# Side-chain swaps in a minibinder against a DUF4365 domain-containing protein

A binder that covers a protein surface displaces water. Burying hydrophobic groups is usually favorable, but buried polar groups need new partners. This site on a DUF4365 domain-containing protein from Actinomycetota poses both tasks at once, mixing tryptophans and methionine with glutamates, threonines and loop backbone.

Target sequence: MMELLQRGYVTSVAATAGCTTEVIQNDSWGIDVQFVRPPVSATQCESMLWAQLKSTTQHTPDPQKEFFSYQFTKRQYFDHMVKYRTTGPKAVLIVMTVPQNQLEWTEVGHSGLFTKRACYWVHLEGETSEADRPTVRIPTKNIFDASALTEILDKLDRGESLRE

Starting binder, 91 residues: SLTREELYRALVRDVAADPHPAFQELARALAHRSGGPGLELSPDMTRAERFATIDRYLEEIKRRHPDISRARPRLLRYYMRRFAVIMFGPN

The two are predicted to dock like this:
Amino acid sequence: MMELLQRGYVTSVAATAGCTTEVIQNDSWGIDVQFVRPPVSATQCESMLWAQLKSTTQHTPDPQKEFFSYQFTKRQYFDHMVKYRTTGPKAVLIVMTVPQNQLEWTEVGHSGLFTKRACYWVHLEGETSEADRPTVRIPTKNIFDASALTEILDKLDRGESLRE
Amino acid sequence: SLTREELYRALVRDVAADPHPAFQELARALAHRSGGPGLELSPDMTRAERFATIDRYLEEIKRRHPDISRARPRLLRYYMRRFAVIMFGPN
Repeated sequence: MMELLQRGYVTSVAATAGCTTEVIQNDSWGIDVQFVRPPVSATQCESMLWAQLKSTTQHTPDPQKEFFSYQFTKRQYFDHMVKYRTTGPKAVLIVMTVPQNQLEWTEVGHSGLFTKRACYWVHLEGETSEADRPTVRIPTKNIFDASALTEILDKLDRGESLRE
Repeated sequence: SLTREELYRALVRDVAADPHPAFQELARALAHRSGGPGLELSPDMTRAERFATIDRYLEEIKRRHPDISRARPRLLRYYMRRFAVIMFGPN
């Protein structure tokens, strides 16, 4: 059920950024969704971003700390995220923090839908680990919202690295 | 930054890494640099003409591999348009 909540979250964010969200069923890549910003002319390429979607109920990151830790449940999920993708779509990990109580996942009123809590993103290409269940650090400033997705796609269109 | 040759080789490698038969077919076609049999791209074309030629070629691939659009949405076109930009530049 958390997967459905997160898919709704990222789809809503993507739509706000003018992007479609497409489900990818490819176990060889570890990719759950594809974001596509359509071209505006016959000579422009699509802008495309791949994402692995993970969720956790452990805790909400402290915004005063630079990073929070996420541990992969299986080595293979980490291996997909660190793989170099030179000309193929780049891939990010998106982690959603979710309340343990499912009844708290959404609030709806006349002013809109509030989905709890937040998605955070990180680009892990080239990272290494010897662990069977690798832990990675995710910048707390990397909230996955419409402006973040737009900036990521703009950087990719310019050939710029997403790594910090 | 990578040279055109390095980008071309990386693109063929990335396409060939996908086990789907449509991507294996595409990887073989791209090994001919100008697209090979059935895909005729030239420097005399504009970018829009190359993209239109690519679209017609990809319809043939989709006919031979009817599952590809569901299995790999938009990905064939993503790679093919990048191939054209790498090989023929911004023109």

All structures and shifts in binding described here come from computation, not experiment. Each variant applies one or more swaps to the incumbent, the best binder so far, and is compared with it.

## D14S

Problem: What happens when aspartate 14 in binder helix 1 becomes serine?

Solution: Predicted affinity decreases. D14 hydrogen-bonds to the side chain of target T87 and the backbone of T87 and G88, whereas serine keeps only the side-chain bond. It is probably too short to reach the backbone as well. Binder P73 also loses its contacts, and D14 stays.

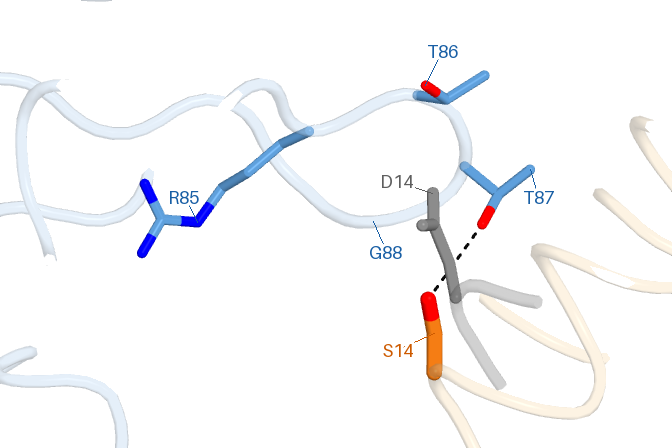
D14S near target T86, T87 and G88, with the old side chain gray, the new one orange and target residues blue. Here and below, any dashes link polar atoms that lie close in one sampled model; some don't hold up in repeat predictions, and the text doesn't count them.

## Y78F

Problem: Does removing a hydroxyl from binder helix 4, through Y78F, matter?

Solution: The swap is predicted to be tolerated. Either ring rests against target M48, G88 and P89, suggesting that the ring does the work and the hydroxyl adds little. The incumbent keeps Y78.

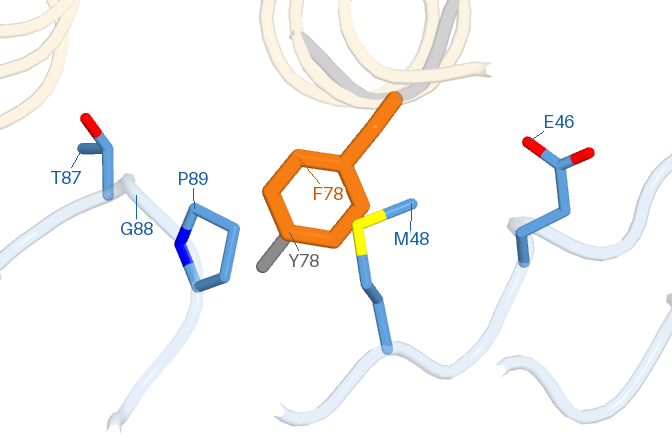
Y78F beside target M48, G88 and P89.

## D14A and L75I

Problem: How does the binder fare with D14A in helix 1 and L75I in helix 4?

Solution: It underperforms badly in silico. Alanine cannot make aspartate's hydrogen bonds to target T87 and G88. Isoleucine retains leucine's packing against target W29, W50 and P89 and adds M48. Given D14S, the lost bonds are a likely cause, though neither swap is isolated. Both are dropped.

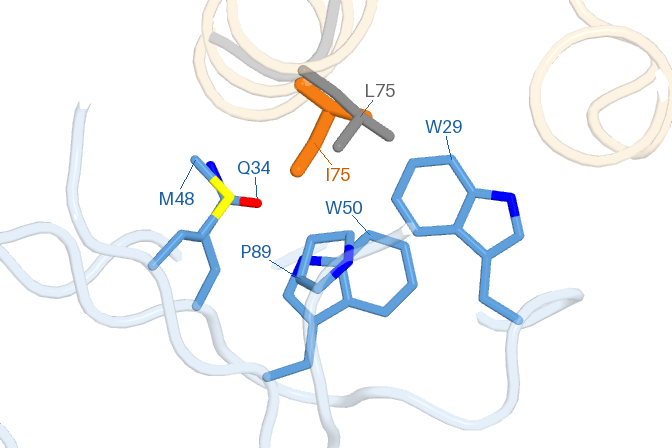
L75I among target W29, M48, W50 and P89.

## L75M

Problem: What does a flexible methionine do in place of L75 in binder helix 4?

Solution: It is expected to reduce affinity. Methionine still meets target W29 and W50, but leaves P89 for I24 and Q34. Binder A10 also loses its contact with target T86. Leucine's compact branch may fit this hydrophobic patch better, and it remains.

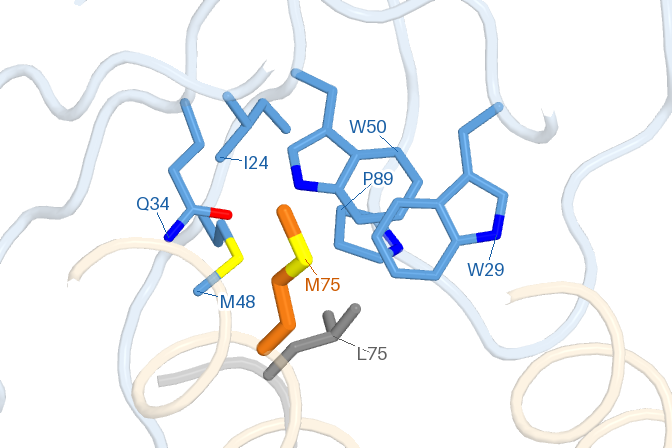
L75M with target I24, W29, Q34, W50 and P89.

## V85A

Problem: What follows from trimming binder helix 4 with V85A?

Solution: The swap is predicted to be damaging. Valine only grazes target C45, and alanine makes no lasting contact, so the interface offers little explanation. Valine might support the binder's own fold. It is retained.

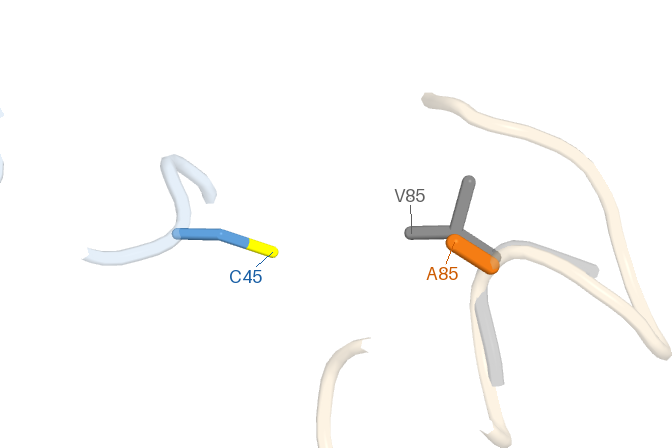
V85A near target C45.

## R72N and R81Y

Problem: How does binder helix 4 respond to replacing two arginines, through R72N and R81Y?

Solution: Predicted affinity holds about level. Position 72 trades packing against target W29 for a hydrogen bond to Q34. Position 81 gives up a salt bridge to target E46 and a bond to the Q44 backbone, and lies against C45 instead. Gains may offset losses, and neither swap is adopted.

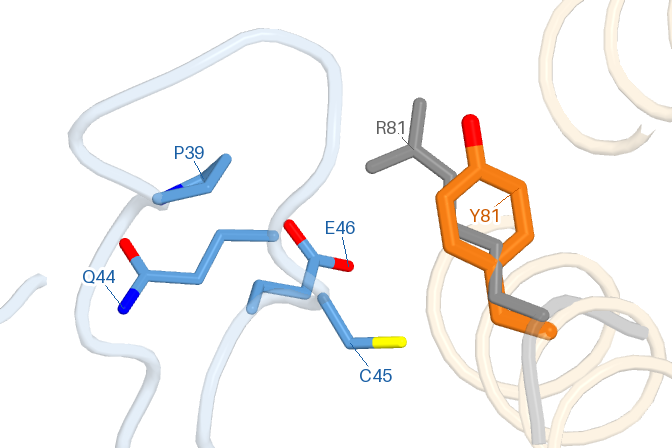
R81Y beside target Q44, C45 and E46.

## L11N and L75F

Problem: What comes of pairing L11N in binder helix 1 with L75F in helix 4?

Solution: Predicted affinity decreases sharply. Asparagine all but loses leucine's contact with target T87. Phenylalanine keeps the same target partners, W29, W50 and P89, but its bulk may shift the binder. Either swap could be responsible, and both leucines stay.

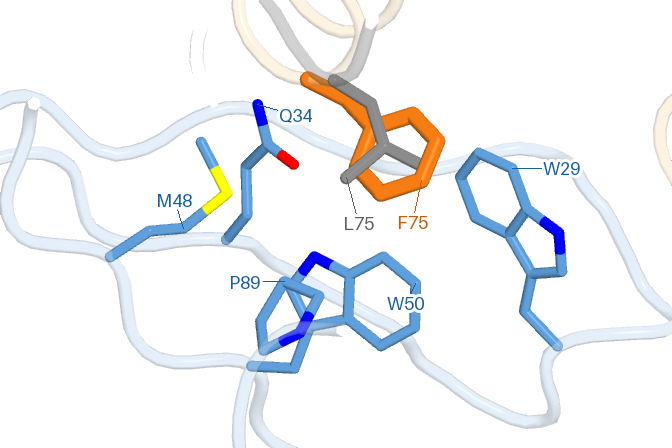
L75F among target W29, W50 and P89.

## A10P and L11K

Problem: What do the neighboring swaps A10P and L11K do in binder helix 1?

Solution: They are predicted to be severely damaging. A10 and L11 sit against target T86 and T87, but the variant cannot be placed reliably, so its contacts are unknown. Proline may distort the helix, and lysine puts a charge at a packing position. The pair is discarded.

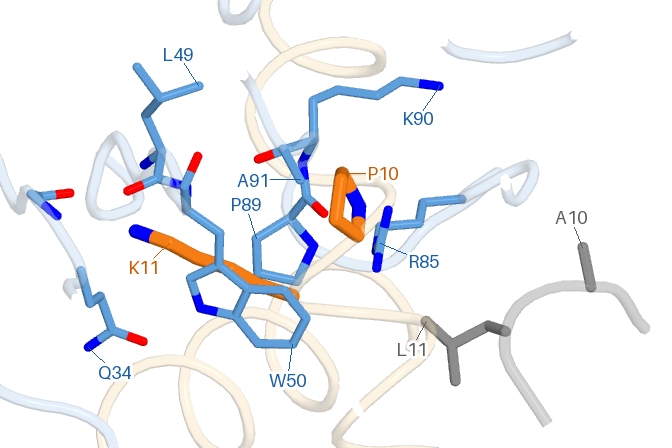
A10P and L11K overlaid on the incumbent's pose, with target residues including Q34, W50, R85 and P89.

## P73K

Problem: What is the effect of exchanging proline for lysine at position 73 in binder helix 4?

Solution: The variant outperforms the incumbent in silico. Proline packs against target E22 and I24, and its backbone bonds to Q34, while lysine has no persistent partner. New contacts appear elsewhere: binder R70 meets target E22, binder L2 meets target T86, and the backbone of binder L11 bonds to target T87. Removing proline's backbone constraint may let the helix settle differently. P73K is carried forward.

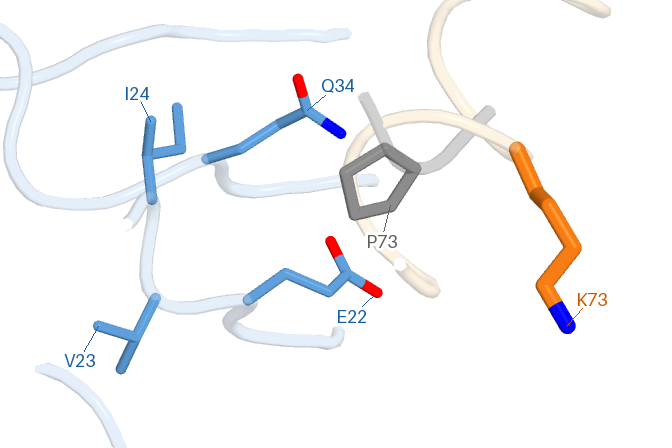
P73K near target E22, I24 and Q34.

## R47Q and R74Q

Problem: How do R47Q in binder helix 3 and R74Q in helix 4 affect the new incumbent?

Solution: Together they are expected to enhance affinity. Q47 keeps arginine's packing against target T43 but loses the bond to its backbone. In the incumbent, R74 bonds to target T20 and forms a salt bridge with E22. Q74 gives up that bridge, keeps target T20, bonds to Q34 and packs against V36.

A neutral amide that both donates and accepts hydrogen bonds may suit these partly polar strands, though the credit cannot be split between the swaps. Both join the incumbent.

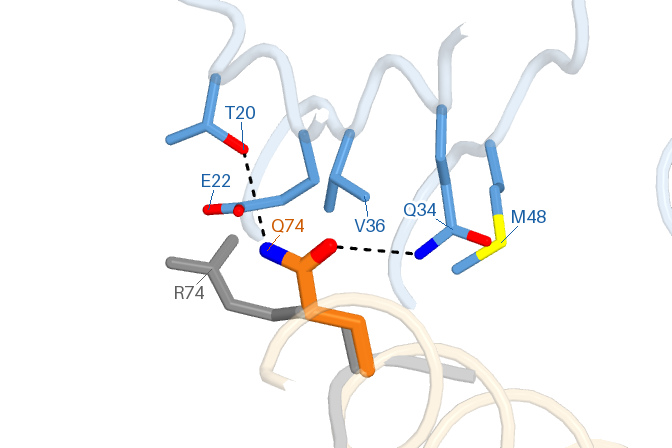
R74Q with target T20, E22, Q34 and V36.

## A17Y and Q47S

Problem: What if binder helix 1 gains bulk through A17Y while helix 3 loses some through Q47S?

Solution: The pair is predicted to be tolerated. Tyrosine reaches target W29, where alanine has no stable contact, and serine touches target T43 as glutamine does. The added aromatic contact brings no evident net gain, so the incumbent stands.

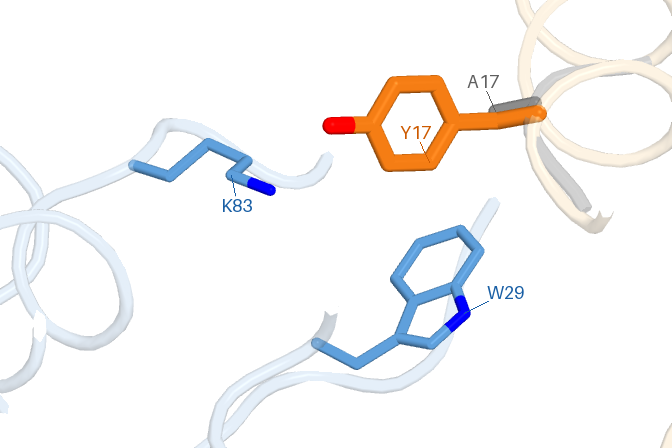
A17Y with target W29 and K83.

## R13M

Problem: Does removing a charge from binder helix 1, through R13M, make a difference?

Solution: Predicted affinity is essentially unchanged. Neither arginine nor methionine engages the target steadily, which probably explains the indifference. R13 stays.

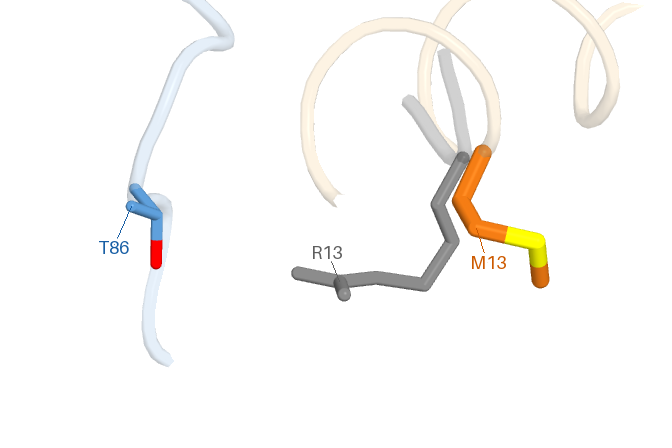
R13M near target T86.

## L11Q

Problem: How does polar glutamine serve in place of L11 in binder helix 1?

Solution: The variant roughly matches the incumbent in silico. Glutamine still packs against target T87, although the hydrogen bond from its own backbone disappears and several polar contacts of binder helix 4 are lost as others form. Its extra methylene may preserve packing that asparagine cannot. L11 is kept.

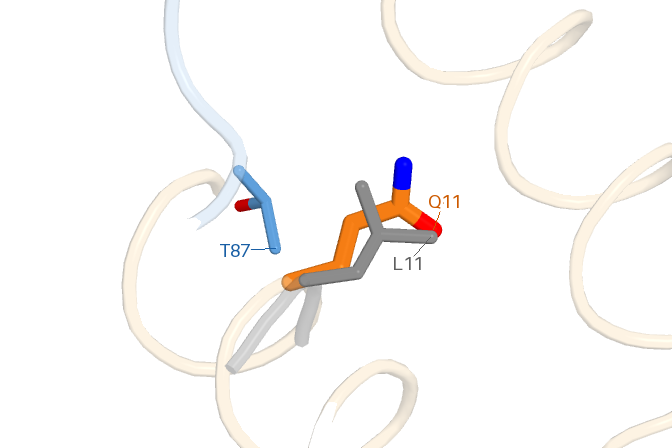
L11Q beside target T87.

## A17L

Problem: What does a larger aliphatic side chain, from A17L, do in binder helix 1?

Solution: Predicted affinity hardly moves. Alanine has no regular partner, and leucine merely brushes target W29. Taken with the tyrosine variant, this suggests a peripheral position. A17 remains.

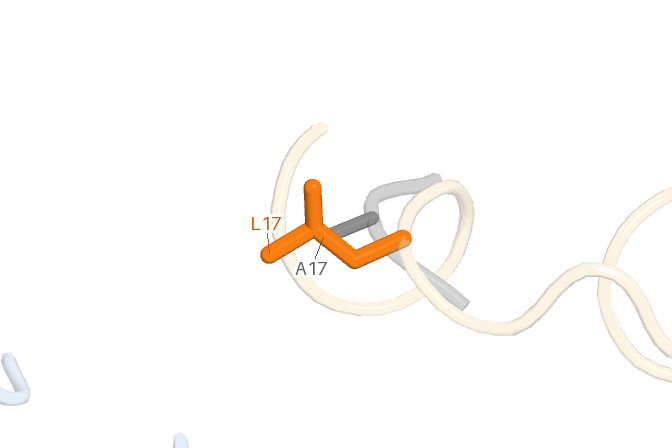
A17L, with no target residue close enough to be drawn.

## R70H

Problem: What changes when histidine replaces R70 in binder helix 4?

Solution: The swap is predicted to be tolerated. Histidine preserves the packing against target E22 but not the salt bridge. That charge pair may be worth little because water competes for both partners. The incumbent keeps R70.

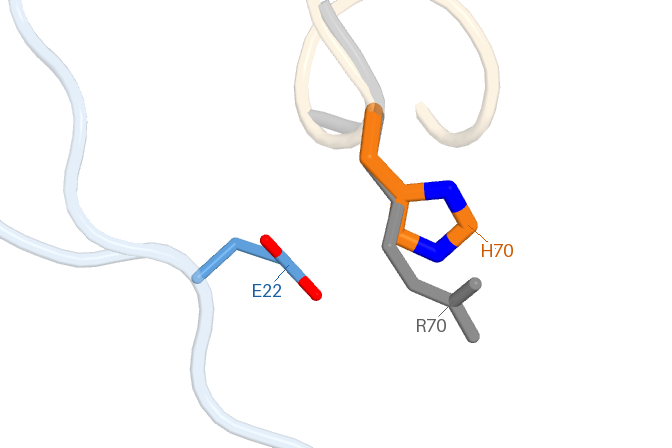
R70H beside target E22.

## A10I and D18E

Problem: What results from enlarging two binder side chains, with A10I in helix 1 and D18E in the following loop?

Solution: The variant performs about as well as the incumbent in silico. Alanine touches target T86 and bonds through its backbone to T87, whereas isoleucine packs against both without that bond. Glutamate keeps aspartate's contact with target W29 and adds a hydrogen bond to it. Losing the links from binder D14 to target G88 and from binder R77 to target E46 may cancel these gains. Neither swap is kept.

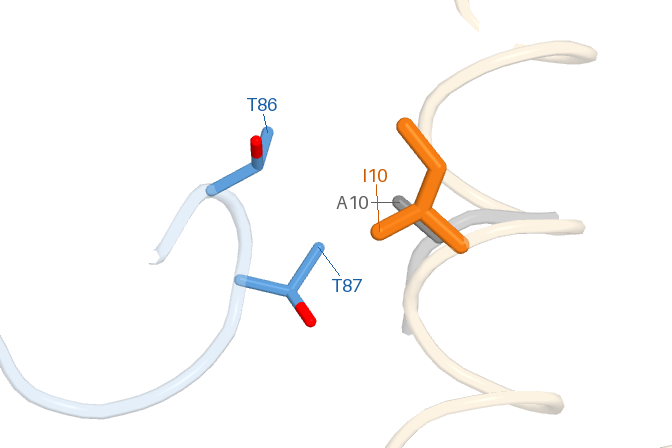
A10I beside target T86 and T87.

## The final design

The best design carries R47Q, P73K and R74Q. It far outperforms the starting binder in silico, and its interface is modelled with confidence.

Final sequence: SLTREELYRALVRDVAADPHPAFQELARALAHRSGGPGLELSPDMTQAERFATIDRYLEEIKRRHPDISRARKQLLRYYMRRFAVIMFGPN

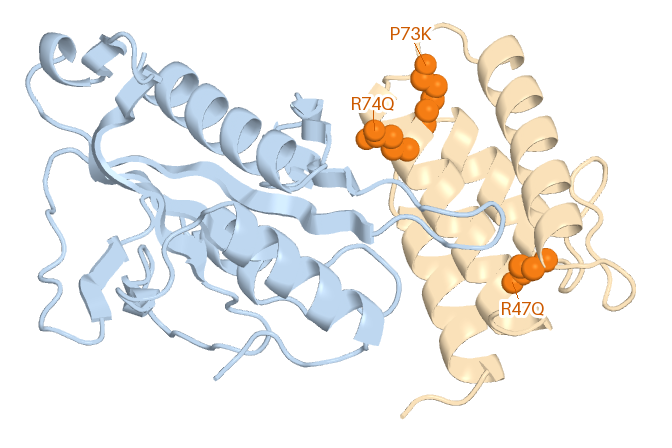
The final complex, with the target pale blue, the binder pale orange and side chains that differ from the start as orange spheres.

## What this target wants from a binder

The predictions favor a close grip on the target loop from T86 to P89. Binder D14 supplies hydrogen bonds to its backbone, A10 and L11 pack alongside, and Y78, Y79 and R82 approach from helix 4. Aspartate is preferred at 14, while position 11 accepts leucine or glutamine and position 78 accepts tyrosine or phenylalanine. Against target W50 and P89, leucine is the favored residue at binder position 75.

Along the target's strands, the models prefer a binder with lysine over proline at 73, and with glutamine at 74, tested only alongside Q47. Binder R70, R77 and R81 pair with target glutamates, but each bridge disappears in some variant without a net predicted cost. Binder positions 13 and 17 appear permissive.

The predictions argue against shortening binder D14 or V85, placing methionine at 75, or combining proline at 10 with lysine at 11. Isoleucine and phenylalanine at 75, and asparagine at 11, also warrant caution, although each appears only alongside another swap.